Engineer: Here are the two sequences we start from.
Target, the type II-A CRISPR-associated protein Csn2 from Lactobacillaceae: MKLSYSTHKPFEIEDGKINVVATDNQVVYRDLILGLKGQSDLLKVFDDDLNFTEINKSFDWAGDLMIQQDINKKYMPIILKKLFTTMPDQQRNRIHEATTSLDNAIQESLYLADLPVKVTYDFDLKKALKFTDTHLNQQTLDDPYDIIKTIIKIHKMCELKSCLAICNVAHYMVADQVKGLSEFLQDVIQPILLIEFTDMKQASFYSDCNFYYIDRDFVDWY
Starting design, an 85-residue minibinder: SEEEYEIRKLENEIRQIAFEGYNEVREEKGKPPLKTFSADAYELSKALDKLIEKAKEKGEEALKELYEEGKEDKKEFLEFLKSLL

Structure prediction before any mutation:
């Protein structure tokens, strides 16, 4: 998968790799962010066969993970949909029985209140799963390294085709964590795209990554 | 190195000139300008990369000549690139 930005040489986005596009040019950084958000036509995705794909289908933009912390709102609907389609019949039936008992208890309370109200029972597994406020474990959401690994596991479990795209990882991860993430991605054969505001002096931090750098004069160093 | 920087700068400037020429021809035909070179004009961008690499093998002066020729007449430069396809 190739990512084209304006007049620059395309970026190669490889599975099992951390793919880094780095710049210390504020215009380039803004253009990359806006493009990944689908708010600019300066980014396009294509392959060697000239098949084009929309940015929002090719990339799952999650932004700065320490600032944009609503990953429950982003991923829980996707997780619940997958769980609904893959749940064994025995477990589905157990949930159905539990919701039937709940509805019966509500009907009994309403009957005793002598009010002209009615409970319409219609089992819906999706509604039952949402009723319990099912969400990601909050302890896994405090460390950006764990957050990234959790999102990649969600991509794999839910069979998502998009590449996770994030930014500013060097602000809150150390080199050993980047190396650990690289090894994890190789094991699960999943890519990420990382947008970084930095310079060439920091290239060693990304030594285990595919590193693409555009400088302050818009010059390619890749 | 400073020499490597100047060579890379010339490469990027030559790519910019080619893309500007491509969009100038599009505008003459009443078409909107394209926003990406590698995605929207893939074969032309590949031909340009080959031309740049050949000029680099001859040295920085060959790159400067390529830049100046392209800058002087962007339409003629574009037609030359197309002839390499």
């Amino acid at each position: 998968m190739k990512l084209s930005y304006s007049t620059h040489k395309p970026f190669e986005i490889e599975d099992g790799k951390i793919n880094v596009v780095a710049t210390d040019n504020q215009v380039v950084y803004r253009d990359l962010i806006l493009g990944l958000k689908g708010q600019s036509d300066l980014l396009k995705v294509f392959d060697d066969d000239l098949n084009f794909t929309e940015i929002n289908k090719s990339f799952d933009w999650a932004g700065d993970l320490m600032i944009q912390q609503d990953i429950n709102k982003k991923y829980m609907p996707i997780i619940l949909k997958k769980l609904f389609t893959t749940m064994p019949d025995q477990q589905r039936n157990r949930i159905h029985e539990a919701t039937t008992s709940l509805d019966n208890a509500i009907q009994e309370s309403l009957y005793l209140a002598d009010l002209p109200v009615k409970v319409t029972y219609d089992f819906d597994l999706k509604k039952a799963l949402k009723f319990t406020d099912t969400h990601l474990n909050q302890q896994t959401l405090d460390d950006p390294y764990d957050i990234i690994k959790t999102i990649i596991k969600i991509h794999k479990m839910c069979e998502l085709k998009s590449c996770l795209a994030i930014c500013n990882v060097a602000h809150y991860m150390v080199a050993d964590q980047v190396k650990g993430l690289s090894e994890f991605l190789q094991d699960v054969i999943q890519p990420i795209l990382l947008i970084e505001f930095t310079d060439m002096k920091q290239a060693s931090f990304y030594s285990d990554c595919n590193f693409y750098y555009i400088d302050r004069d818009f010059v390619d160093w890749y | 190195s400073e020499e490597e920087y100047e060579i890379r700068k010339l490469e990027n400037e030559i790519r910019q000139i080619a893309f500007e020429g491509y969009n100038e021809v599009r505008e003459e035909k009443g078409k909107p300008p394209l926003k990406t070179f590698s995605a929207d004009a893939y074969e032309l961008s590949k031909a340009l990369d080959k031309l740049i690499e050949k000029a680099k093998e001859k040295g920085e002066e060959a790159l400067k000549e390529l830049y100046e020729e392209g800058k002087e007449d962007k339409k003629e430069f574009l037609e030359f690139l197309k002839s390499l396809l």
What does the site look like?

Analyst: Csn2 helps bacteria capture new spacers for their CRISPR arrays. The site combines strand residues Lys2, Ser4, Tyr5, Lys44 and Phe46 with loop residues around Ser6 to Pro10, Asp41 to Leu42, Leu50 to Phe52 and Asp215 to Tyr222. It offers greasy and aromatic surface, several lysines, and exposed backbone that can hydrogen-bond. In the starting design, the binder's helix 1 runs past target residues Thr7, Lys9 and 217 to 221. Its loop 35 to 40 lies along Ser4, Ser6, Asp41, Leu42, Lys44 and Phe46, and Tyr42, in helix 2, covers Phe46 and Leu50. Every structure and every verdict on binding here is computed; none is measured.

Engineer: The first step is in the binder's loop. Can you tell me whether p.Asp40Lys is predicted to improve or worsen binding to the target?

Analyst: It worsens it, by a large predicted margin, so the starting design remains the baseline. Binder Asp40 forms a salt bridge with target Lys44; Lys40 makes no lasting contact. Nearby, binder Arg15 loses its hydrogen bond to the backbone of Thr7, and Ser38 moves from Pro10 to Phe52. A likely reason is charge: a lysine facing Lys44 replaces attraction with repulsion.

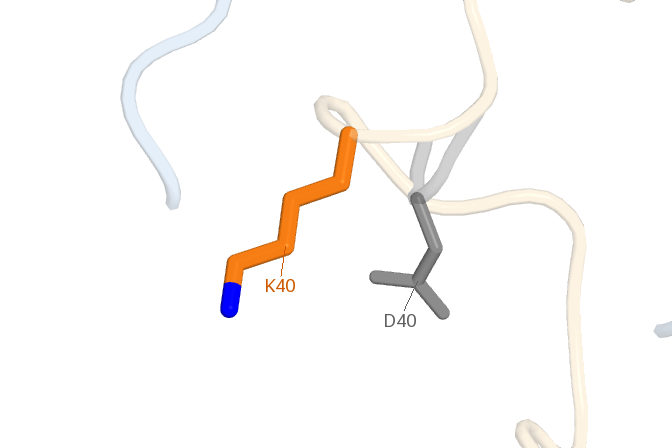
Close-up of p.Asp40Lys, with the old side chain in gray and the new one in orange; target residues would be blue, but none is close enough to be drawn. Here and below, any dashes link polar atoms that lie close in one sampled model; the text goes by what most predictions agree on, which may be fewer bonds.

Engineer: Same position, different residue. Is the p.Asp40Thr variant predicted to bind the target worse?

Analyst: Yes, far worse by prediction, and the baseline is unchanged. Thr40 also makes no lasting contact, so the salt bridge to target Lys44 is gone, along with the neighbouring hydrogen bond from the binder's Ala39 backbone to Ser4. Threonine is polar but uncharged, which suggests that losing the negative charge is costly here even without adding a positive one.

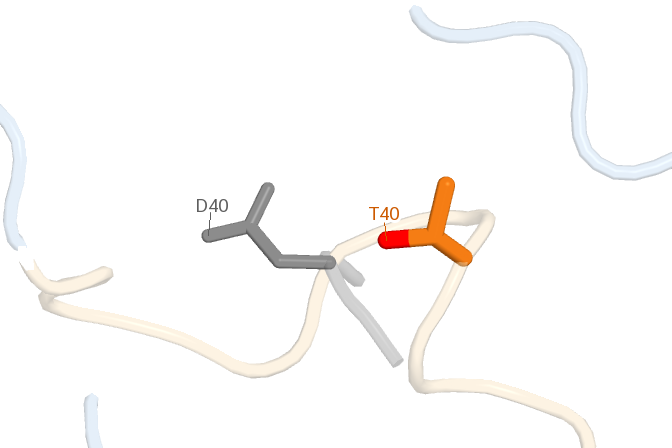
Close-up of p.Asp40Thr, with no target residue close enough to be drawn.

Engineer: Now helix 1. True or false: p.Arg15Tyr is predicted to boost the binder's affinity for the target.

Analyst: False; predicted affinity goes down, and by a lot. The baseline stands. Arg15 hydrogen-bonds to the backbone of target Thr7 and lies along Lys9. With Tyr15 the model gives no pose reliable enough to read, so its new contacts are unknown. One plausible reason is that tyrosine, a rigid aromatic, does not replace what the long, charged arginine does.

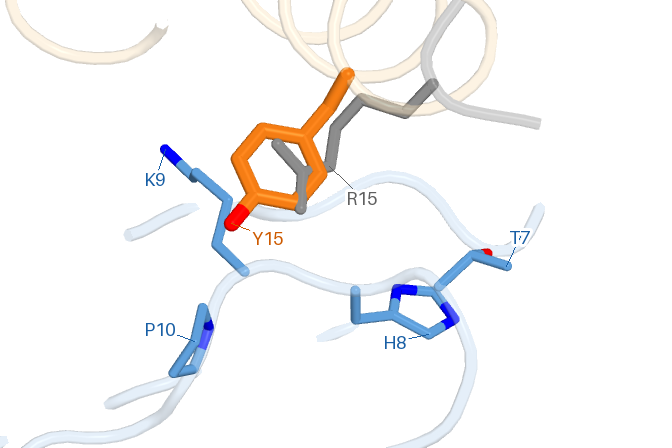
Close-up of p.Arg15Tyr, with target residues Thr7, His8, Lys9 and Pro10.

Engineer: The next step makes three substitutions together: p.Gln16Ile and p.Phe19Leu in helix 1, and p.Ala39Pro in the loop. Does this variant retain less predicted affinity than the baseline?

Analyst: Yes, it retains much less in the predictions, and the baseline is kept. Gln16 gives up a hydrogen bond to target Thr7, and Ile16 merely rests against that residue. Leu19 still touches Thr7, as Phe19 does. Ala39 makes a backbone hydrogen bond to Ser4 and sits against Lys44 and Phe46, whereas Pro39 reaches only Phe52. Binder Phe37 also loses its backbone pairing with Ser6, though Lys35 gains a salt bridge to Asp41. The lost hydrogen bonds may explain the drop, but the step cannot say which substitution is to blame.

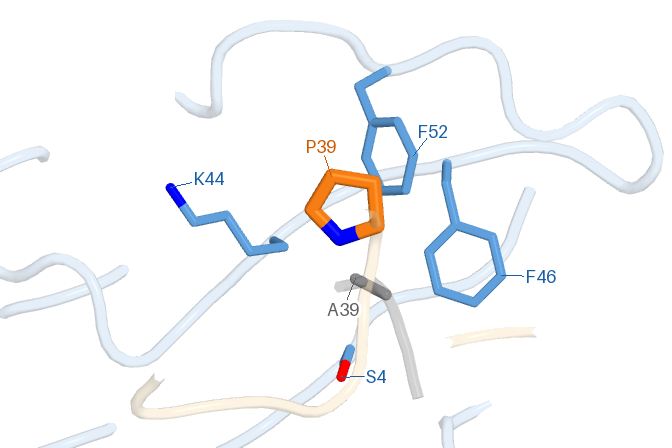
Close-up of p.Ala39Pro, with target residues Ser4, Lys44, Phe46 and Phe52.

Engineer: State how the p.Arg8Lys substitution, in helix 1, is predicted to alter the interaction between the binder and the target.

Analyst: The predicted interaction is strongly diminished, and the baseline does not move. Arg8 hydrogen-bonds to the backbone of target Asp220 and lies against Trp221, despite sitting near the like-charged Lys9. Lys8 keeps only the Trp221 contact. Both residues are positive, so charge alone does not account for the loss; the missing hydrogen bond is the likelier reason.

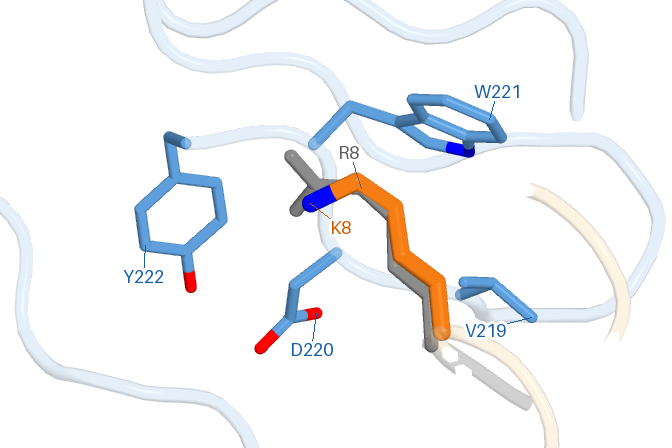
Close-up of p.Arg8Lys, with target residues Val219, Asp220, Trp221 and Tyr222.

Engineer: Back to the loop, with p.Lys35His, p.Thr36Ile and p.Ala39Ile together. Can you tell me whether they are predicted to improve or worsen binding?

Analyst: They worsen it, again by a large predicted margin, so the baseline holds. Before the change, Lys35 lies against target Asp41 and Leu42, Thr36 against Leu42 and Lys44, and Ala39 against Lys44 and Phe46 while its backbone bonds to Ser4. The variant's pose is too uncertain to show what replaces these. Two bulky, greasy isoleucines may fit this partly polar stretch poorly, but the three effects cannot be separated.

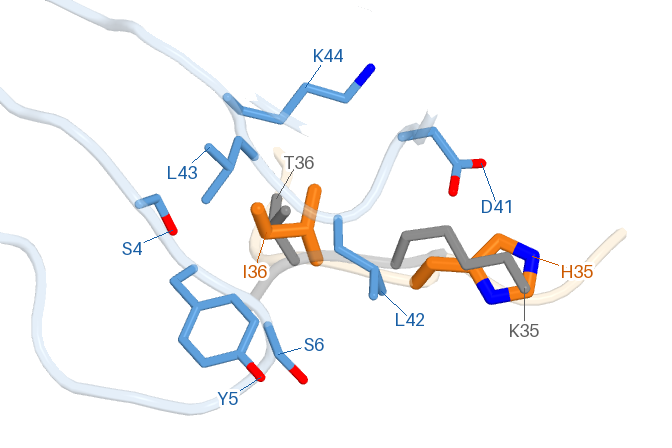
Close-up of p.Thr36Ile and p.Lys35His, with target residues Ser4, Tyr5, Ser6, Asp41, Leu42, Leu43 and Lys44.

Engineer: Is the p.Ala39Gly variant, also in the loop, predicted to bind the target worse?

Analyst: Yes, far worse in the predictions; the baseline is still the starting design. Ala39's backbone bond to target Ser4 and its contacts with Lys44 and Phe46 disappear, and Gly39 only grazes Leu50 and Phe52. Binder Lys35 gains a salt bridge to Asp41, which evidently does not compensate. Glycine has no side chain to fill the space, a probable part of the reason.

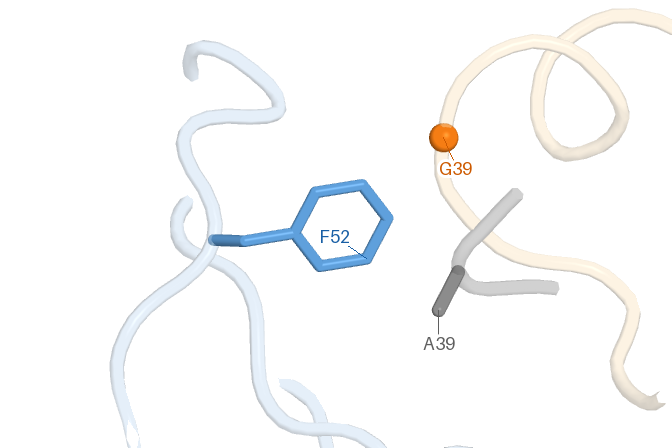
Close-up of p.Ala39Gly, with target residue Phe52.

Engineer: In helix 1, true or false: p.Asn12Gln is predicted to boost the binder's affinity for the target.

Analyst: True, predicted affinity goes up plainly, and this variant becomes the baseline. Asn12 hydrogen-bonds to the backbone of target Phe218 and touches Val219. Gln12 gives up both and hydrogen-bonds to Thr7 instead. Glutamine has the same amide group on a longer chain, which may help it reach Thr7. Still, the contacts show an exchange rather than a clear gain, so they do not fully explain the result.

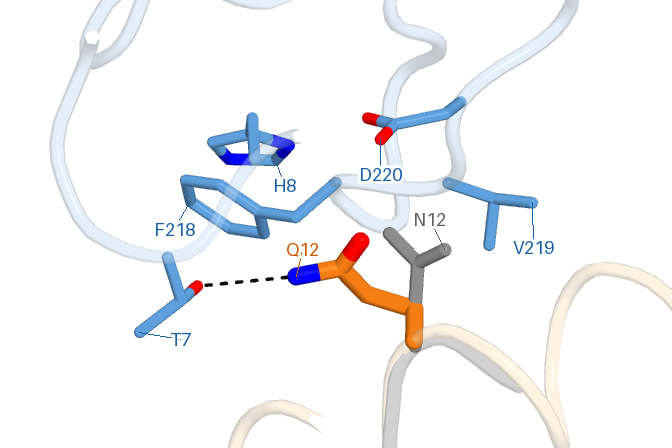
Close-up of p.Asn12Gln, with target residues Thr7, His8, Phe218, Val219 and Asp220.

Engineer: On that new baseline, p.Ser38Gly and p.Ala39Pro in the loop come with p.Ser45Tyr in helix 2. Does this variant retain less predicted affinity than the baseline?

Analyst: No, it is predicted to hold plainly more, and it becomes the baseline with all three substitutions. Ser38 touches target Pro10; Gly38 instead makes a backbone hydrogen bond to Ser4, taking over the one Ala39 had made. Pro39 lies against Phe46, Leu50 and Phe52. Ser45 touches nothing on the target, while Tyr45 covers Lys9 and Pro10. Binder Thr36 also gains hydrogen bonds to Ser4 and to the backbone of Ser6. Asp40 loses its salt bridge to Lys44, so that bridge is not indispensable once the loop is rearranged. Added greasy and aromatic contact is a reasonable explanation, with credit shared among the three.

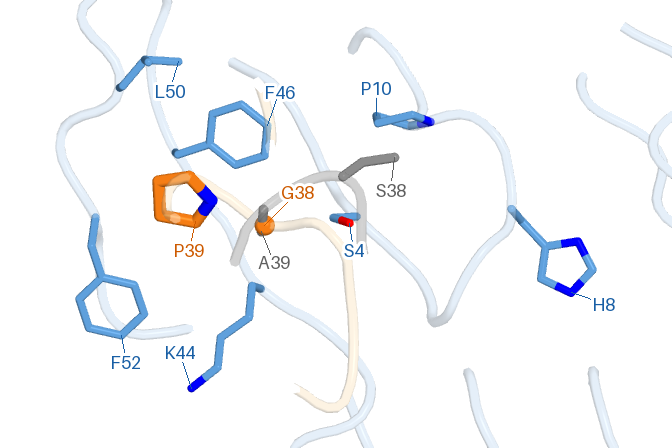
Close-up of p.Ala39Pro and p.Ser38Gly, with target residues Ser4, His8, Pro10, Lys44, Phe46, Leu50 and Phe52.

Engineer: State how p.Asp49Glu, in helix 2, is predicted to alter the interaction.

Analyst: It leaves the predicted interaction about unaltered, and the baseline keeps Asp49. Neither acid has a lasting contact with the target. The charge is the same and only the length differs, so a flat result is unsurprising.

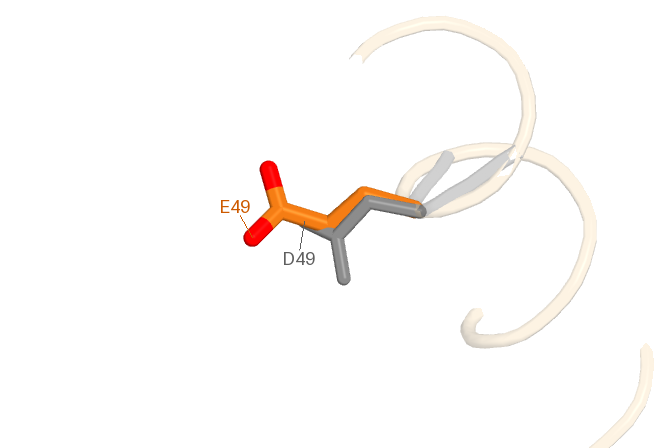
Close-up of p.Asp49Glu, with no target residue close enough to be drawn.

Engineer: Can you tell me whether p.Gln16Val, in helix 1, is predicted to improve or worsen binding?

Analyst: Neither; it looks about neutral in the predictions, and the baseline keeps Gln16. The hydrogen bond from Gln16 to target Thr7 gives way to simple contact between Val16 and the same residue, and binder Thr36 loses touch with Leu42. Greasy contact with Thr7 may roughly offset the lost hydrogen bond.

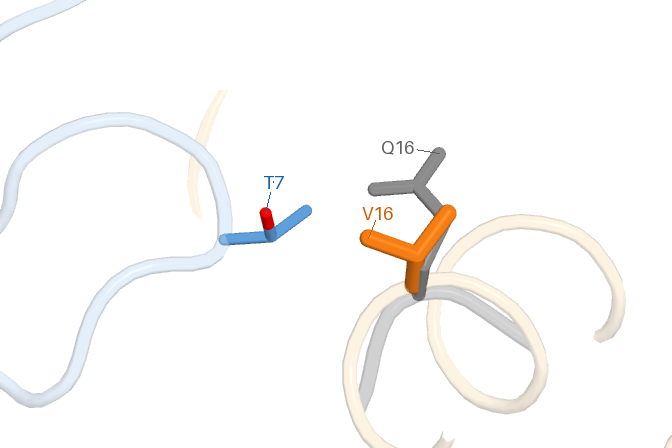
Close-up of p.Gln16Val, with target residue Thr7.

Engineer: Is the p.Phe37Ala variant, in the loop, predicted to bind the target worse?

Analyst: Yes, far worse by prediction, and the baseline is retained. Phe37 pairs backbone to backbone with target Ser6 and lays its ring against Thr7; Ala37 has only a marginal contact with Ser6. Elsewhere, binder Gln12 loses its hydrogen bond to the Thr7 backbone and Arg15 its salt bridge to Asp220. The loss of a large aromatic side chain probably unsettles more than its own spot.

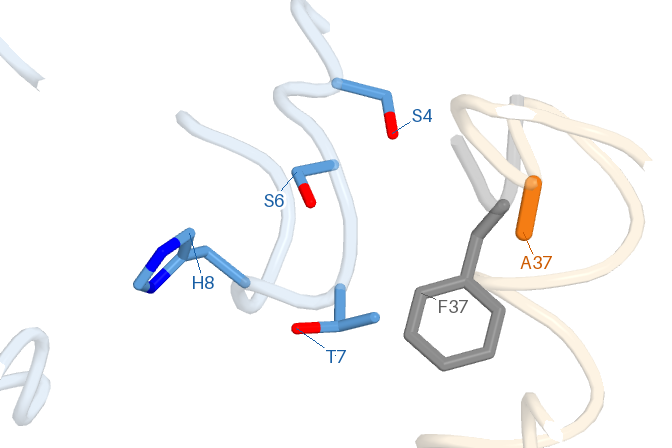
Close-up of p.Phe37Ala, with target residues Ser4, Ser6, Thr7 and His8.

Engineer: True or false: p.Asp40Glu, in the loop, is predicted to boost the binder's affinity for the target.

Analyst: False; predicted affinity stays about level, and the baseline keeps Asp40. In this baseline Asp40 no longer has a lasting target contact, and neither does Glu40. Binder Lys35 and Thr36 lose contact with Leu42, with little predicted effect. Keeping the negative charge may be why the change is tolerated.

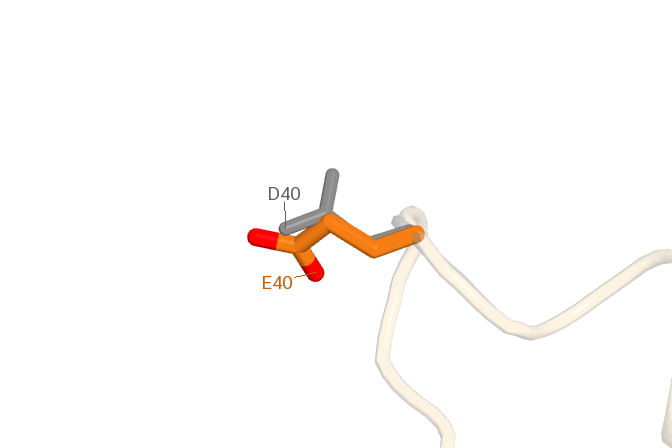
Close-up of p.Asp40Glu, with no target residue close enough to be drawn.

Engineer: The next step combines p.Arg8Met in helix 1, p.Phe37His in the loop and p.Tyr42Arg in helix 2. Does this variant retain less predicted affinity than the baseline?

Analyst: Yes, it retains far less in the predictions, so the baseline stays put. Arg8 bonds to the target's Asp220 backbone and lies against Val219 and Trp221. Phe37 holds Ser6 and Thr7, and Tyr42 covers Lys2, Pro10, Phe46 and Leu50. The new pose is too unsure to read. Arg42 would bring positive charge close to Lys2, a possible cause, but the three changes cannot be told apart.

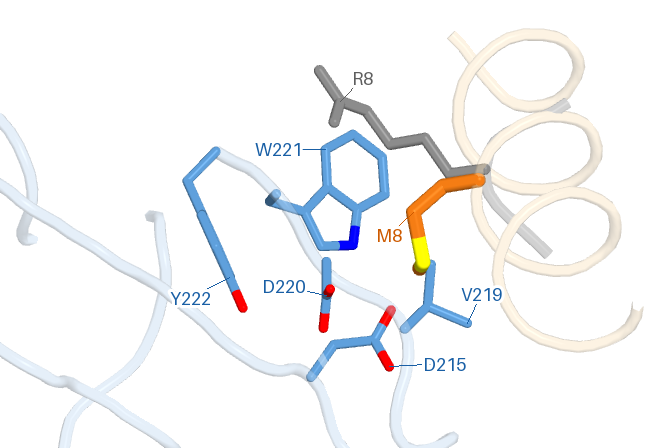
Close-up of p.Arg8Met, with target residues Asp215, Val219, Asp220, Trp221 and Tyr222.

Engineer: State how p.Tyr5Phe, p.Gln16Ser and p.Phe19Tyr, all in helix 1, are together predicted to alter the interaction.

Analyst: The predicted interaction is strongly diminished, and the baseline is unchanged. Phe5 still lies against target Asp217 and Trp221 but lacks the hydroxyl, and the hydrogen bond to Asp217 is gone. Ser16 is shorter than Gln16 and scarcely meets Thr7, while Tyr19 touches Thr7 much as Phe19 does. Lost polar contacts are the likely reason, though no single substitution can be blamed.

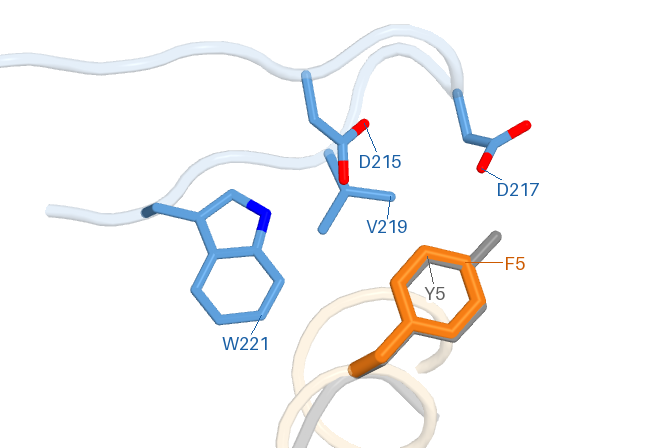
Close-up of p.Tyr5Phe, with target residues Asp215, Asp217, Val219 and Trp221.

Engineer: Which design is the best overall?

Analyst: The baseline set by the step that brings in Gly38, Pro39 and Tyr45, which also carries Gln12. It is predicted to bind far better than the starting design, with a confidently modelled interface.
Final design: SEEEYEIRKLEQEIRQIAFEGYNEVREEKGKPPLKTFGPDAYELYKALDKLIEKAKEKGEEALKELYEEGKEDKKEFLEFLKSLL

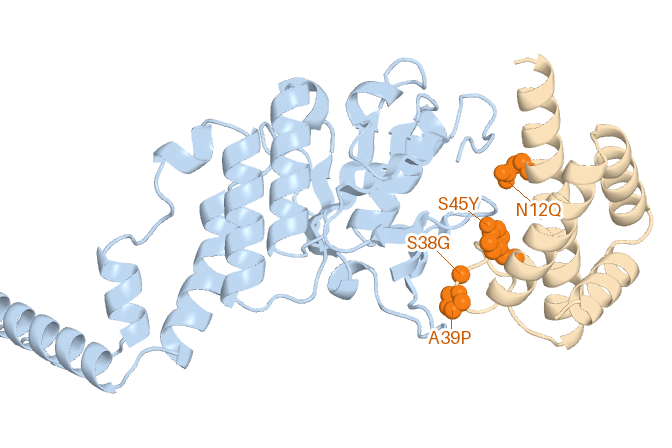
The whole final complex, with the target in pale blue, the binder in pale orange and the side chains that differ from the start as orange spheres.

Engineer: So what does this target want from a binder?

Analyst: On helix 1, the predictions favor arginine at 8 and 15, hydrogen-bonding to the target's backbone at Asp220 and Thr7. Lysine at 8 and tyrosine at 15 each fail alone. Glutamine at 12 is favored for reaching Thr7. Position 16 is more forgiving, since valine does about as well as glutamine; isoleucine and serine appear only in losing combinations. Tyr5, with its bond to Asp217, looks worth keeping, but its loss is never tested alone.

In the loop, the predictions favor a large aromatic at 37, where alanine fails alone. Gly38 and Pro39 succeed together, alongside Tyr45. Proline at 39 also appears in a losing combination without Gly38, so its value seems to depend on its surroundings. Glycine at 39 fails in the starting design. At 40, an acid is the safe choice: lysine and threonine fail in the starting design, while glutamate matches aspartate later.

On helix 2, tyrosines at 42 and 45 suit the surface formed by Pro10 and its neighbours, though neither is isolated. Position 49 accepts either acid.

What the predictions advise against is trading a hydrogen-bonding arginine for a merely similar residue, trimming the loop's side chains without replacing their contacts, and placing lysine at 40, near the target's Lys44.